Researcher: Which surface of the target does the binder cover?

Modeller: A largely hydrophobic patch of helices, with a neighbouring strand and loops, on a Lon proteolytic domain-containing protein from Desulfobulbaceae. The complex structures and all effects on binding are computed, not measured.

Researcher: The target sequence is: MRIDEPALDLGVICALASSLMEKPIPSATVVCGEVGLAGEIRAIGHVDIRVKEAERLGFTRFILPKSNRERMSWKPQIRLVGVSTLQELLEIIFVE

The starting 83-residue minibinder is: QMKLNKRQKKKFKKFVKEFVKLVEEGDDDVDKKELKEFEKEVEKAADKGILAALEALIRLFKRYKKHKAAFITNFVNQIARAQ

Predicted structure:
Amino acid sequence: MRIDEPALDLGVICALASSLMEKPIPSATVVCGEVGLAGEIRAIGHVDIRVKEAERLGFTRFILPKSNRERMSWKPQIRLVGVSTLQELLEIIFVE
Amino acid sequence: QMKLNKRQKKKFKKFVKEFVKLVEEGDDDVDKKELKEFEKEVEKAADKGILAALEALIRLFKRYKKHKAAFITNFVNQIARAQ
Repeated sequence: MRIDEPALDLGVICALASSLMEKPIPSATVVCGEVGLAGEIRAIGHVDIRVKEAERLGFTRFILPKSNRERMSWKPQIRLVGVSTLQELLEIIFVE
Repeated sequence: QMKLNKRQKKKFKKFVKEFVKLVEEGDDDVDKKELKEFEKEVEKAADKGILAALEALIRLFKRYKKHKAAFITNFVNQIARAQ
């Protein structure tokens, strides 16, 4: 059981936003990350594995923390979109 | 900021009320007056748009974090069922 989790999973936040706005998230999109109290999007672990898996499954867009994107040492074929705030995420999540 | 229409605000208020109900039912020690005041503040955030609404929800979840996991599980299950 996780007991220390002040941050929310970014995928859950996007699902909430999609439900409230009644707007679908474009298909073939993966979202990963954690959001903190101030709306900051925090780096997560195991990003390389998640990106490779999304490529294998045929996803076309991968939204991730900007800090994770900046640290990647290789260039995936999937389109990477780095975000650092909840505001940035909302600006791009509902459009291609 | 993307703004919420009247129906979307009503939906947001419903999400907030469901979480507050979970807190009240699951925690006999909670300050009900404080919870109601916080609920009202969170509901009004939707008047500013989706960003403000989500930021207010995050503050609510952090303040009453013992109940966050149960609420999120219920929400995720509702989304899966609606498909």

The first round edits K to Y at position 68, in binder helix 4. The lysine salt-bridges target E5, touches L8 and hydrogen-bonds to the E5 and A7 backbones. Is predicted binding lower or higher?

Modeller: Essentially the same, so the start remains the working design. The tyrosine trades those contacts for packing against target I3, suggesting they are replaceable.

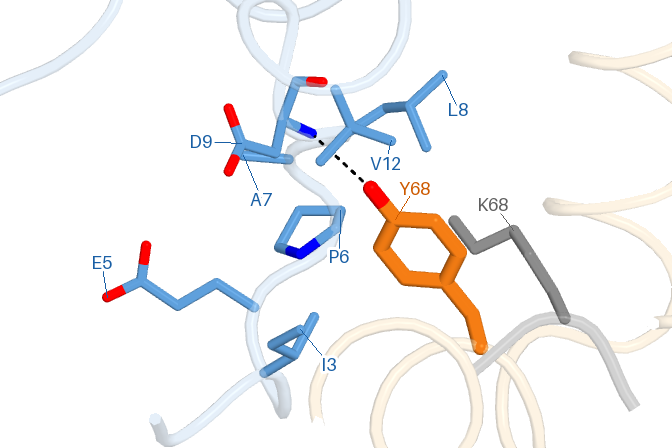
K to Y at position 68, with the old side chain gray, the new one orange, and target residues, including I3, E5 and A7, blue. In every panel, a dashed line is a polar contact in that particular model; the text follows the consensus of the predictions, so the two can differ.

Researcher: Helix 3 takes L to T at position 51 and R to M at 59. The leucine contacts target L86, Q87 and L90; the arginine grazes L37. Would you expect a looser hold?

Modeller: No, a tighter one is predicted, and both edits enter the working design. The threonine hydrogen-bonds to target Q87, and the methionine rests against L37. Each seems to match its partner's polarity, though this round cannot divide the credit.

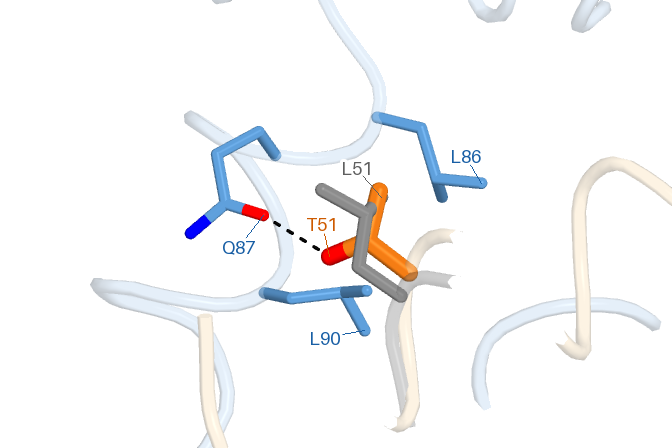
L to T at position 51, with target L86, Q87 and L90.

Researcher: Are Q to Y at position 8, in helix 1, and K to R at 68 affinity-enhancing or affinity-reducing? The glutamine touches target M21; the lysine bonds to the A7 backbone.

Modeller: Expected to be strongly reducing. No reliable bound arrangement emerges, so contacts cannot explain why.

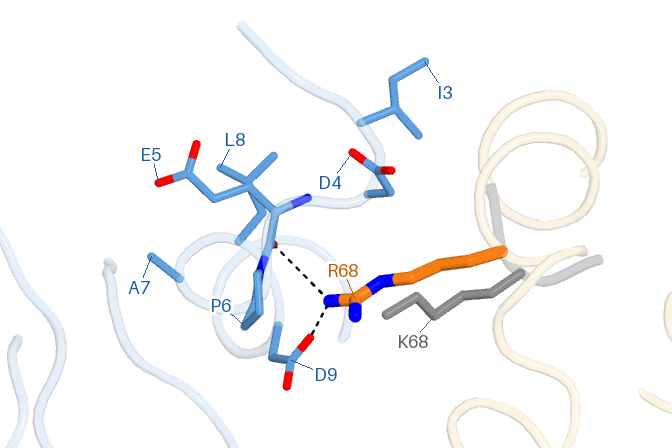
K to R at position 68, with target I3 through D9.

Researcher: Helix 3 takes T to M at position 51 and L to I at 54. The threonine bonds to target Q87; the leucine touches A17 and L90. Is binding lower or higher?

Modeller: Predicted to be much lower. The methionine meets target L86, Q87 and L90, and the isoleucine I13 and L90. The lost hydrogen bond or isoleucine's different branching could be responsible.

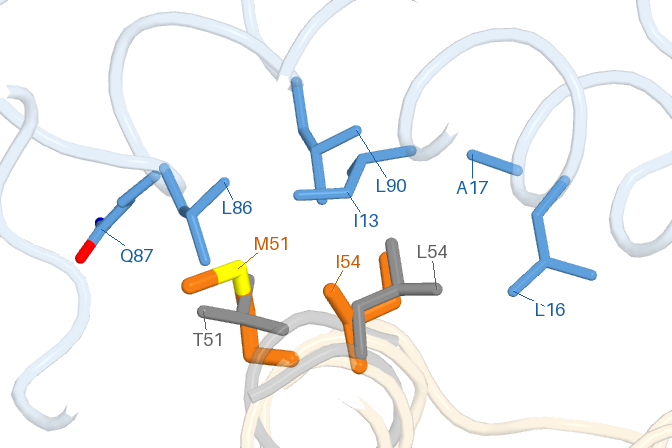
T to M at position 51 and L to I at 54, with target I13, A17, Q87 and L90.

Researcher: Would K to A at position 65 loosen the hold? This helix 4 lysine has no lasting target contact.

Modeller: Yes, the modelled hold loosens. Alanine has no lasting contact either, so the cause is unclear, although binder K68 and I72 lose contacts nearby.

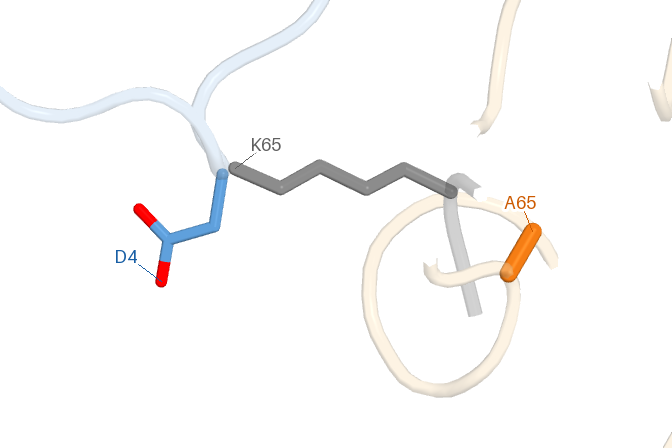
K to A at position 65, with target D4.

Researcher: Is Q to W at position 8, where glutamine touches target M21, expected to enhance or reduce affinity?

Modeller: Expected to reduce it greatly. Tryptophan lies against target L20, while binder M2, L4 and K11 lose contacts. A bulky ring may unsettle this end of the binder, which would also fit the earlier tyrosine.

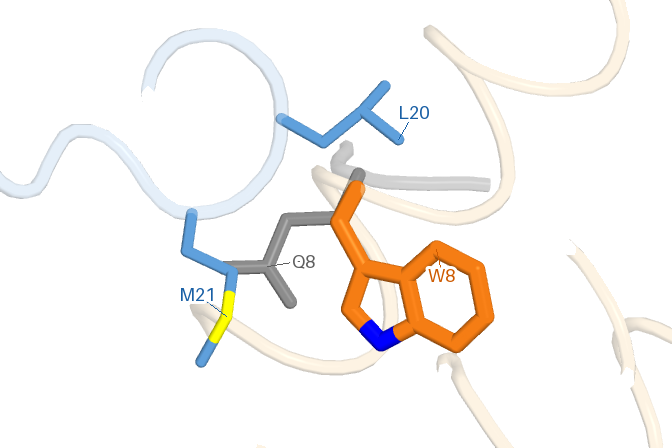
Q to W at position 8, with target L20 and M21.

Researcher: Is binding lower or higher after Q to E at position 1, where the opening loop brushes target Q87?

Modeller: Lower, in the prediction. Glutamate also just brushes it, but binder T51 loses its hydrogen bond to that same residue, a possible indirect cost.

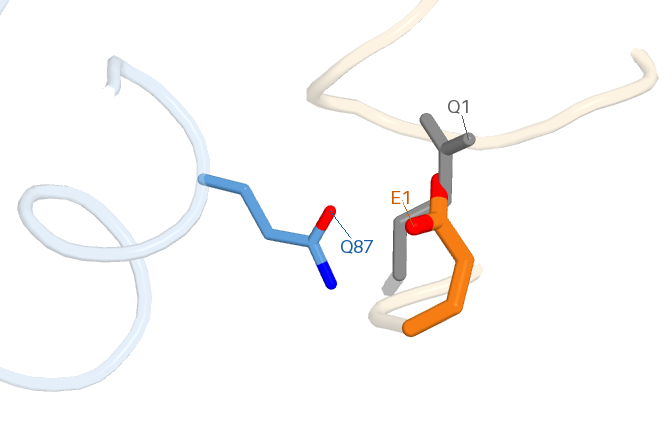
Q to E at position 1, with target Q87.

Researcher: Would K to R at position 3 and R to Y at 7 loosen the hold? The loop lysine grazes target M21; the helix 1 arginine salt-bridges E22.

Modeller: Yes, it is predicted to loosen. The new arginine finds no steady partner, and tyrosine hydrogen-bonds to target E22. Losing the charge pair may matter, though neither edit is isolated.

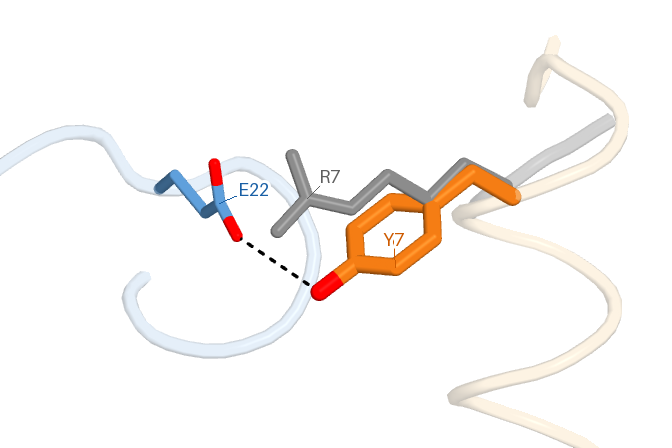
R to Y at position 7, with target E22.

Researcher: Is T to L at position 51 enhancing or reducing? It restores the original residue where threonine bonds to target Q87.

Modeller: Expected to be reducing. Leucine touches target L86, Q87 and L90 but cannot make that hydrogen bond. With binder M59 retained, this isolates a benefit from threonine.

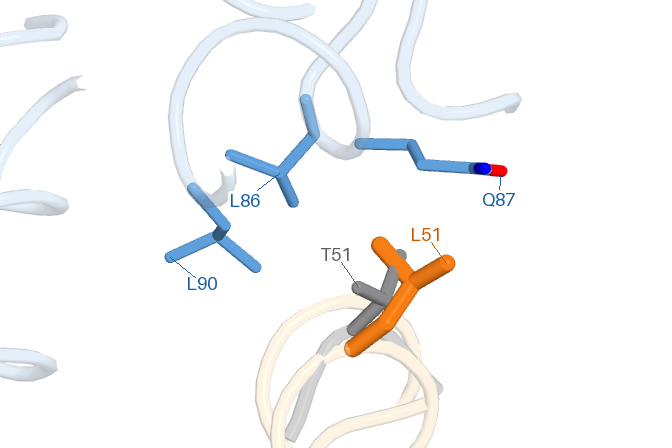
T to L at position 51, with target L86, Q87 and L90.

Researcher: Take T to H at position 51 with I to W at 72, in helix 4. The old residues contact target Q87 and V12, respectively. Lower or higher?

Modeller: Computed binding is far lower. Both keep their partners, but the hydrogen bond to target Q87 disappears. That loss, or either ring's bulk, might explain it.

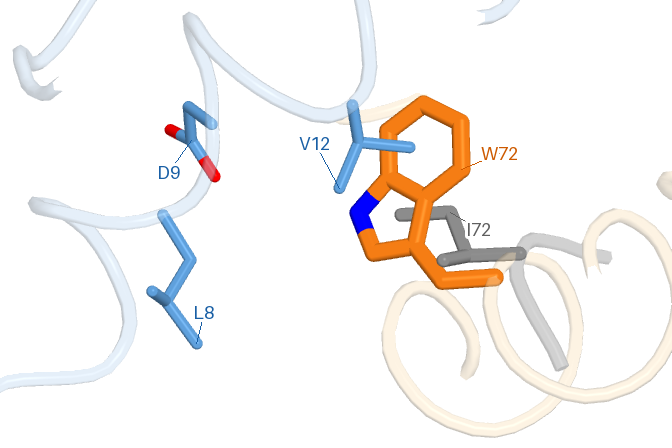
I to W at position 72, with target L8, D9 and V12.

Researcher: Would F to Y at position 75 loosen the hold? This helix 4 ring covers target A15, L16 and S19.

Modeller: Yes, the predicted hold weakens. Tyrosine keeps target L16 and hydrogen-bonds to S19, but leaves A15. The new bond apparently fails to repay the lost packing.

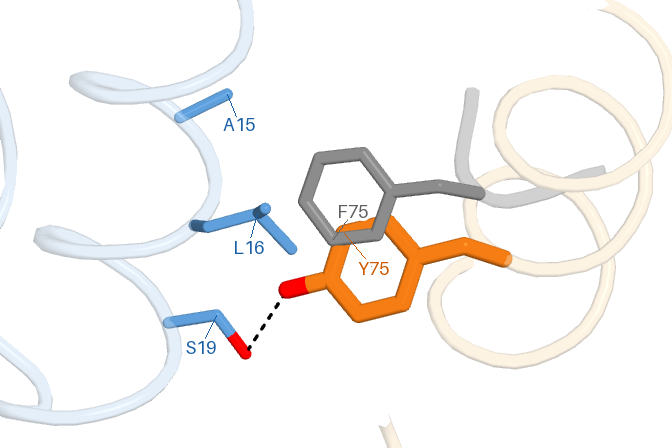
F to Y at position 75, with target A15, L16 and S19.

Researcher: Is F to M at position 61, where helix 3 touches target L8, enhancing or reducing?

Modeller: Expected to be enhancing, and it joins the working design. Methionine only skims target V12, but binder I50 gains target A17, and binder L54 gains target I13 and L16. Removing the rigid ring may let helix 3 settle better, even as the opening loop sheds contacts.

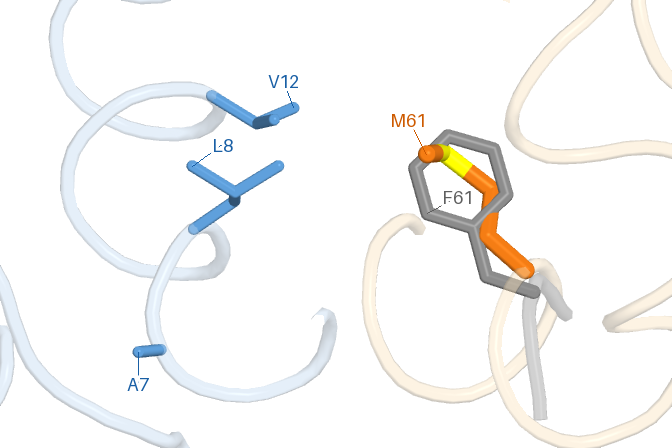
F to M at position 61, with target A7, L8 and V12.

Researcher: Is binding lower or higher after F to H at position 15, in helix 1, and K to Y at 68? The phenylalanine touches target L16 and L20; the lysine now salt-bridges D9.

Modeller: Neither, by prediction, so the working design stands. Histidine keeps target L16, while tyrosine hydrogen-bonds to D9 and touches V12. The edits may each be tolerated, or may offset one another.

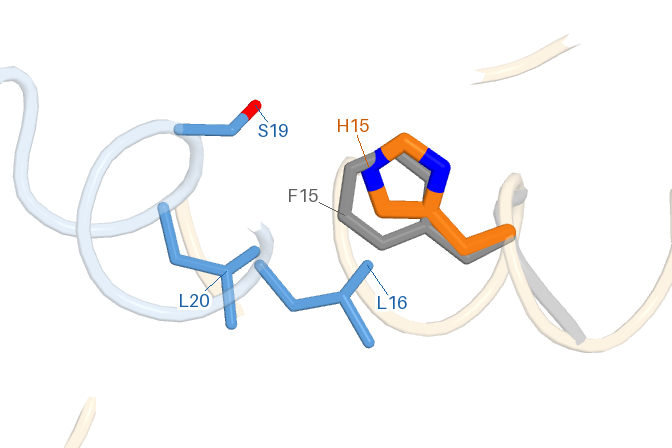
F to H at position 15, with target L16, S19 and L20.

Researcher: Would L to R at position 54 loosen the hold? The leucine sits among target I13, L16, A17 and L90.

Modeller: Yes, the prediction is much looser, with no dependable placement of the binder. Burying a long, charged side chain among those nonpolar residues is probably costly.

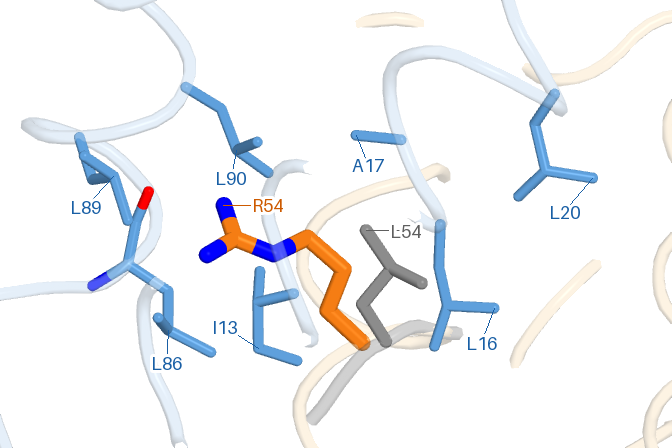
L to R at position 54, overlaid on the earlier design's pose, with target I13, L16, A17 and L90.

Researcher: Are I to L at position 50 and H to N at 67 enhancing or reducing? The helix 3 isoleucine touches target A17 and M21; the helix 4 histidine has no regular target partner.

Modeller: Expected to be neither, and they are not kept. Leucine meets target M21 and L90, while asparagine stays unengaged. One hydrophobic side chain plausibly stands in for another.

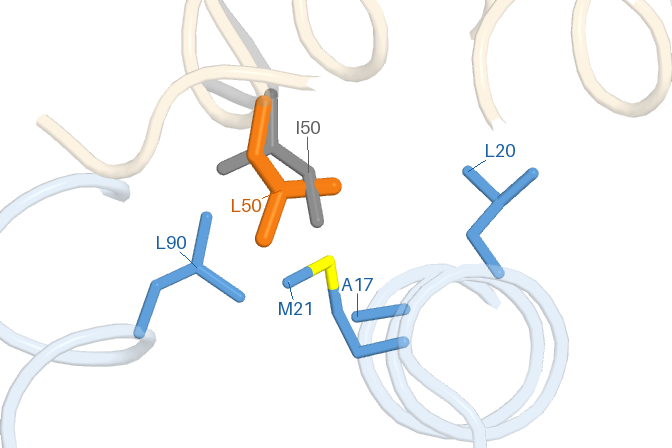
I to L at position 50, with target A17, M21 and L90.

Researcher: Now pair I to L at position 50 with T to L at 51. The isoleucine contacts target A17 and M21; the threonine touches L86 and bonds to Q87. Lower or higher?

Modeller: Modelled binding is far lower. Both leucines keep those neighbours and reach target L90, but the hydrogen bond goes, and binder M59 leaves target V35 and L37. Earlier rounds make losing threonine the likelier cause.

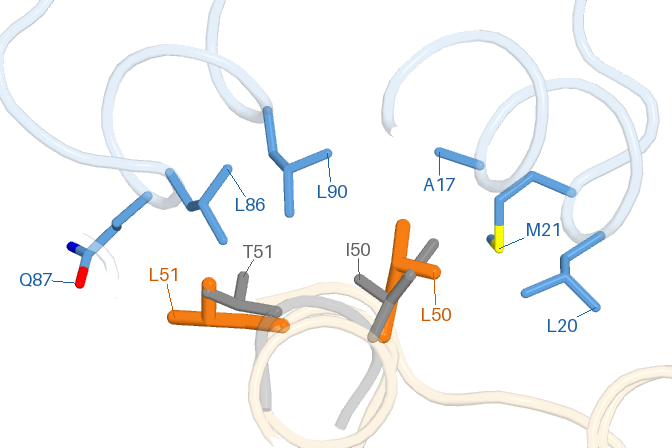
I to L at position 50 and T to L at 51, with target A17, M21, Q87 and L90.

Researcher: Would K to E at position 11 loosen the hold? This helix 1 lysine lies against target S19 and L20, hydrogen-bonding to the serine's backbone and side chain.

Modeller: Yes, a large loosening is predicted. Glutamate keeps target L20 and the bond to the S19 side chain. It loses the backbone bond, probably because a carboxylate cannot donate to a carbonyl.

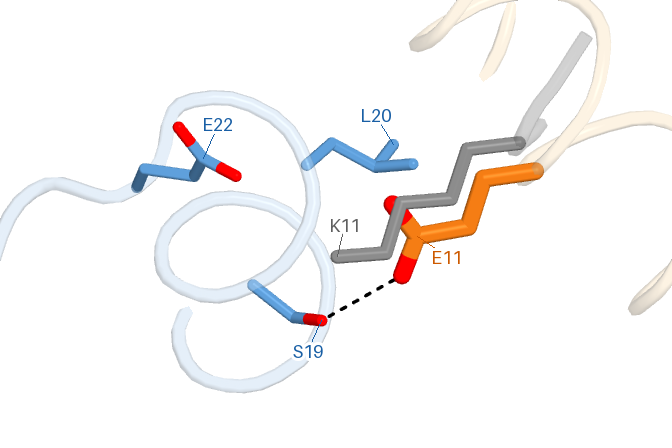
K to E at position 11, with target S19, L20 and E22.

Researcher: Is E to K at position 55, where helix 3 meets target L86, enhancing or reducing?

Modeller: Expected to be neither, so glutamate stays. Lysine keeps target L86, touches G39 and bonds to the A38 backbone. Either charge seems acceptable here.

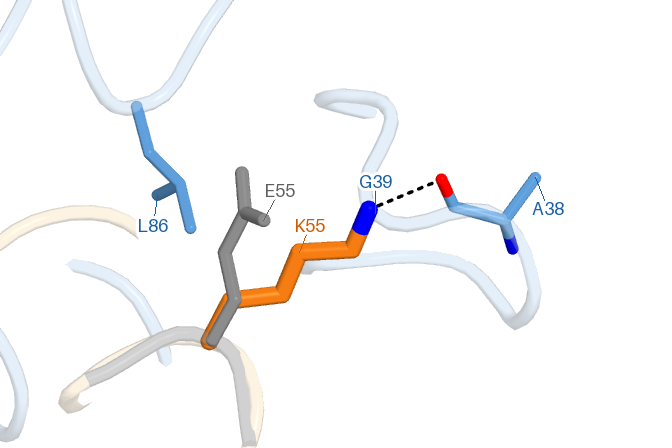
E to K at position 55, with target A38, G39 and L86.

Researcher: Which design is best overall?

Modeller: The one carrying L to T at position 51, R to M at 59 and F to M at 61. It is predicted to bind far better than the start, with a confidently modelled interface.

Its sequence is: QMKLNKRQKKKFKKFVKEFVKLVEEGDDDVDKKELKEFEKEVEKAADKGITAALEALIMLMKRYKKHKAAFITNFVNQIARAQ

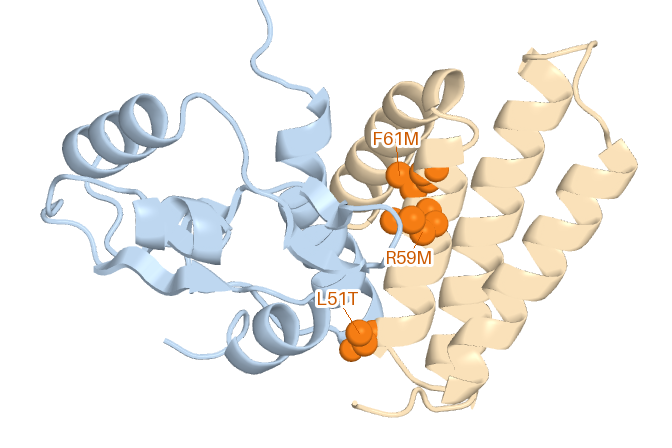
The final complex, target pale blue and binder pale orange, with side chains that differ from the start as orange spheres.

Researcher: What does this target want from a binder?

Modeller: The predictions favor a hydrophobic centre: binder L54 against target I13, L16, A17 and L90, supported by binder I50, I58, M59, I72 and F75. At binder position 61, they prefer flexible methionine to phenylalanine.

Around that centre they favor specific polar partners: small, hydrogen-bonding T51 for target Q87, the donor K11 for target S19, and probably positive R7 for target E22. Binder positions 55 and 68 allow some variety.

They disfavor arginine at binder position 54, glutamate at 11, larger replacements for threonine at 51, bulky aromatics at 8 and an added hydroxyl at 75. Even peripheral positions such as 1 and 65 deserve care, since edits there can lower predicted binding.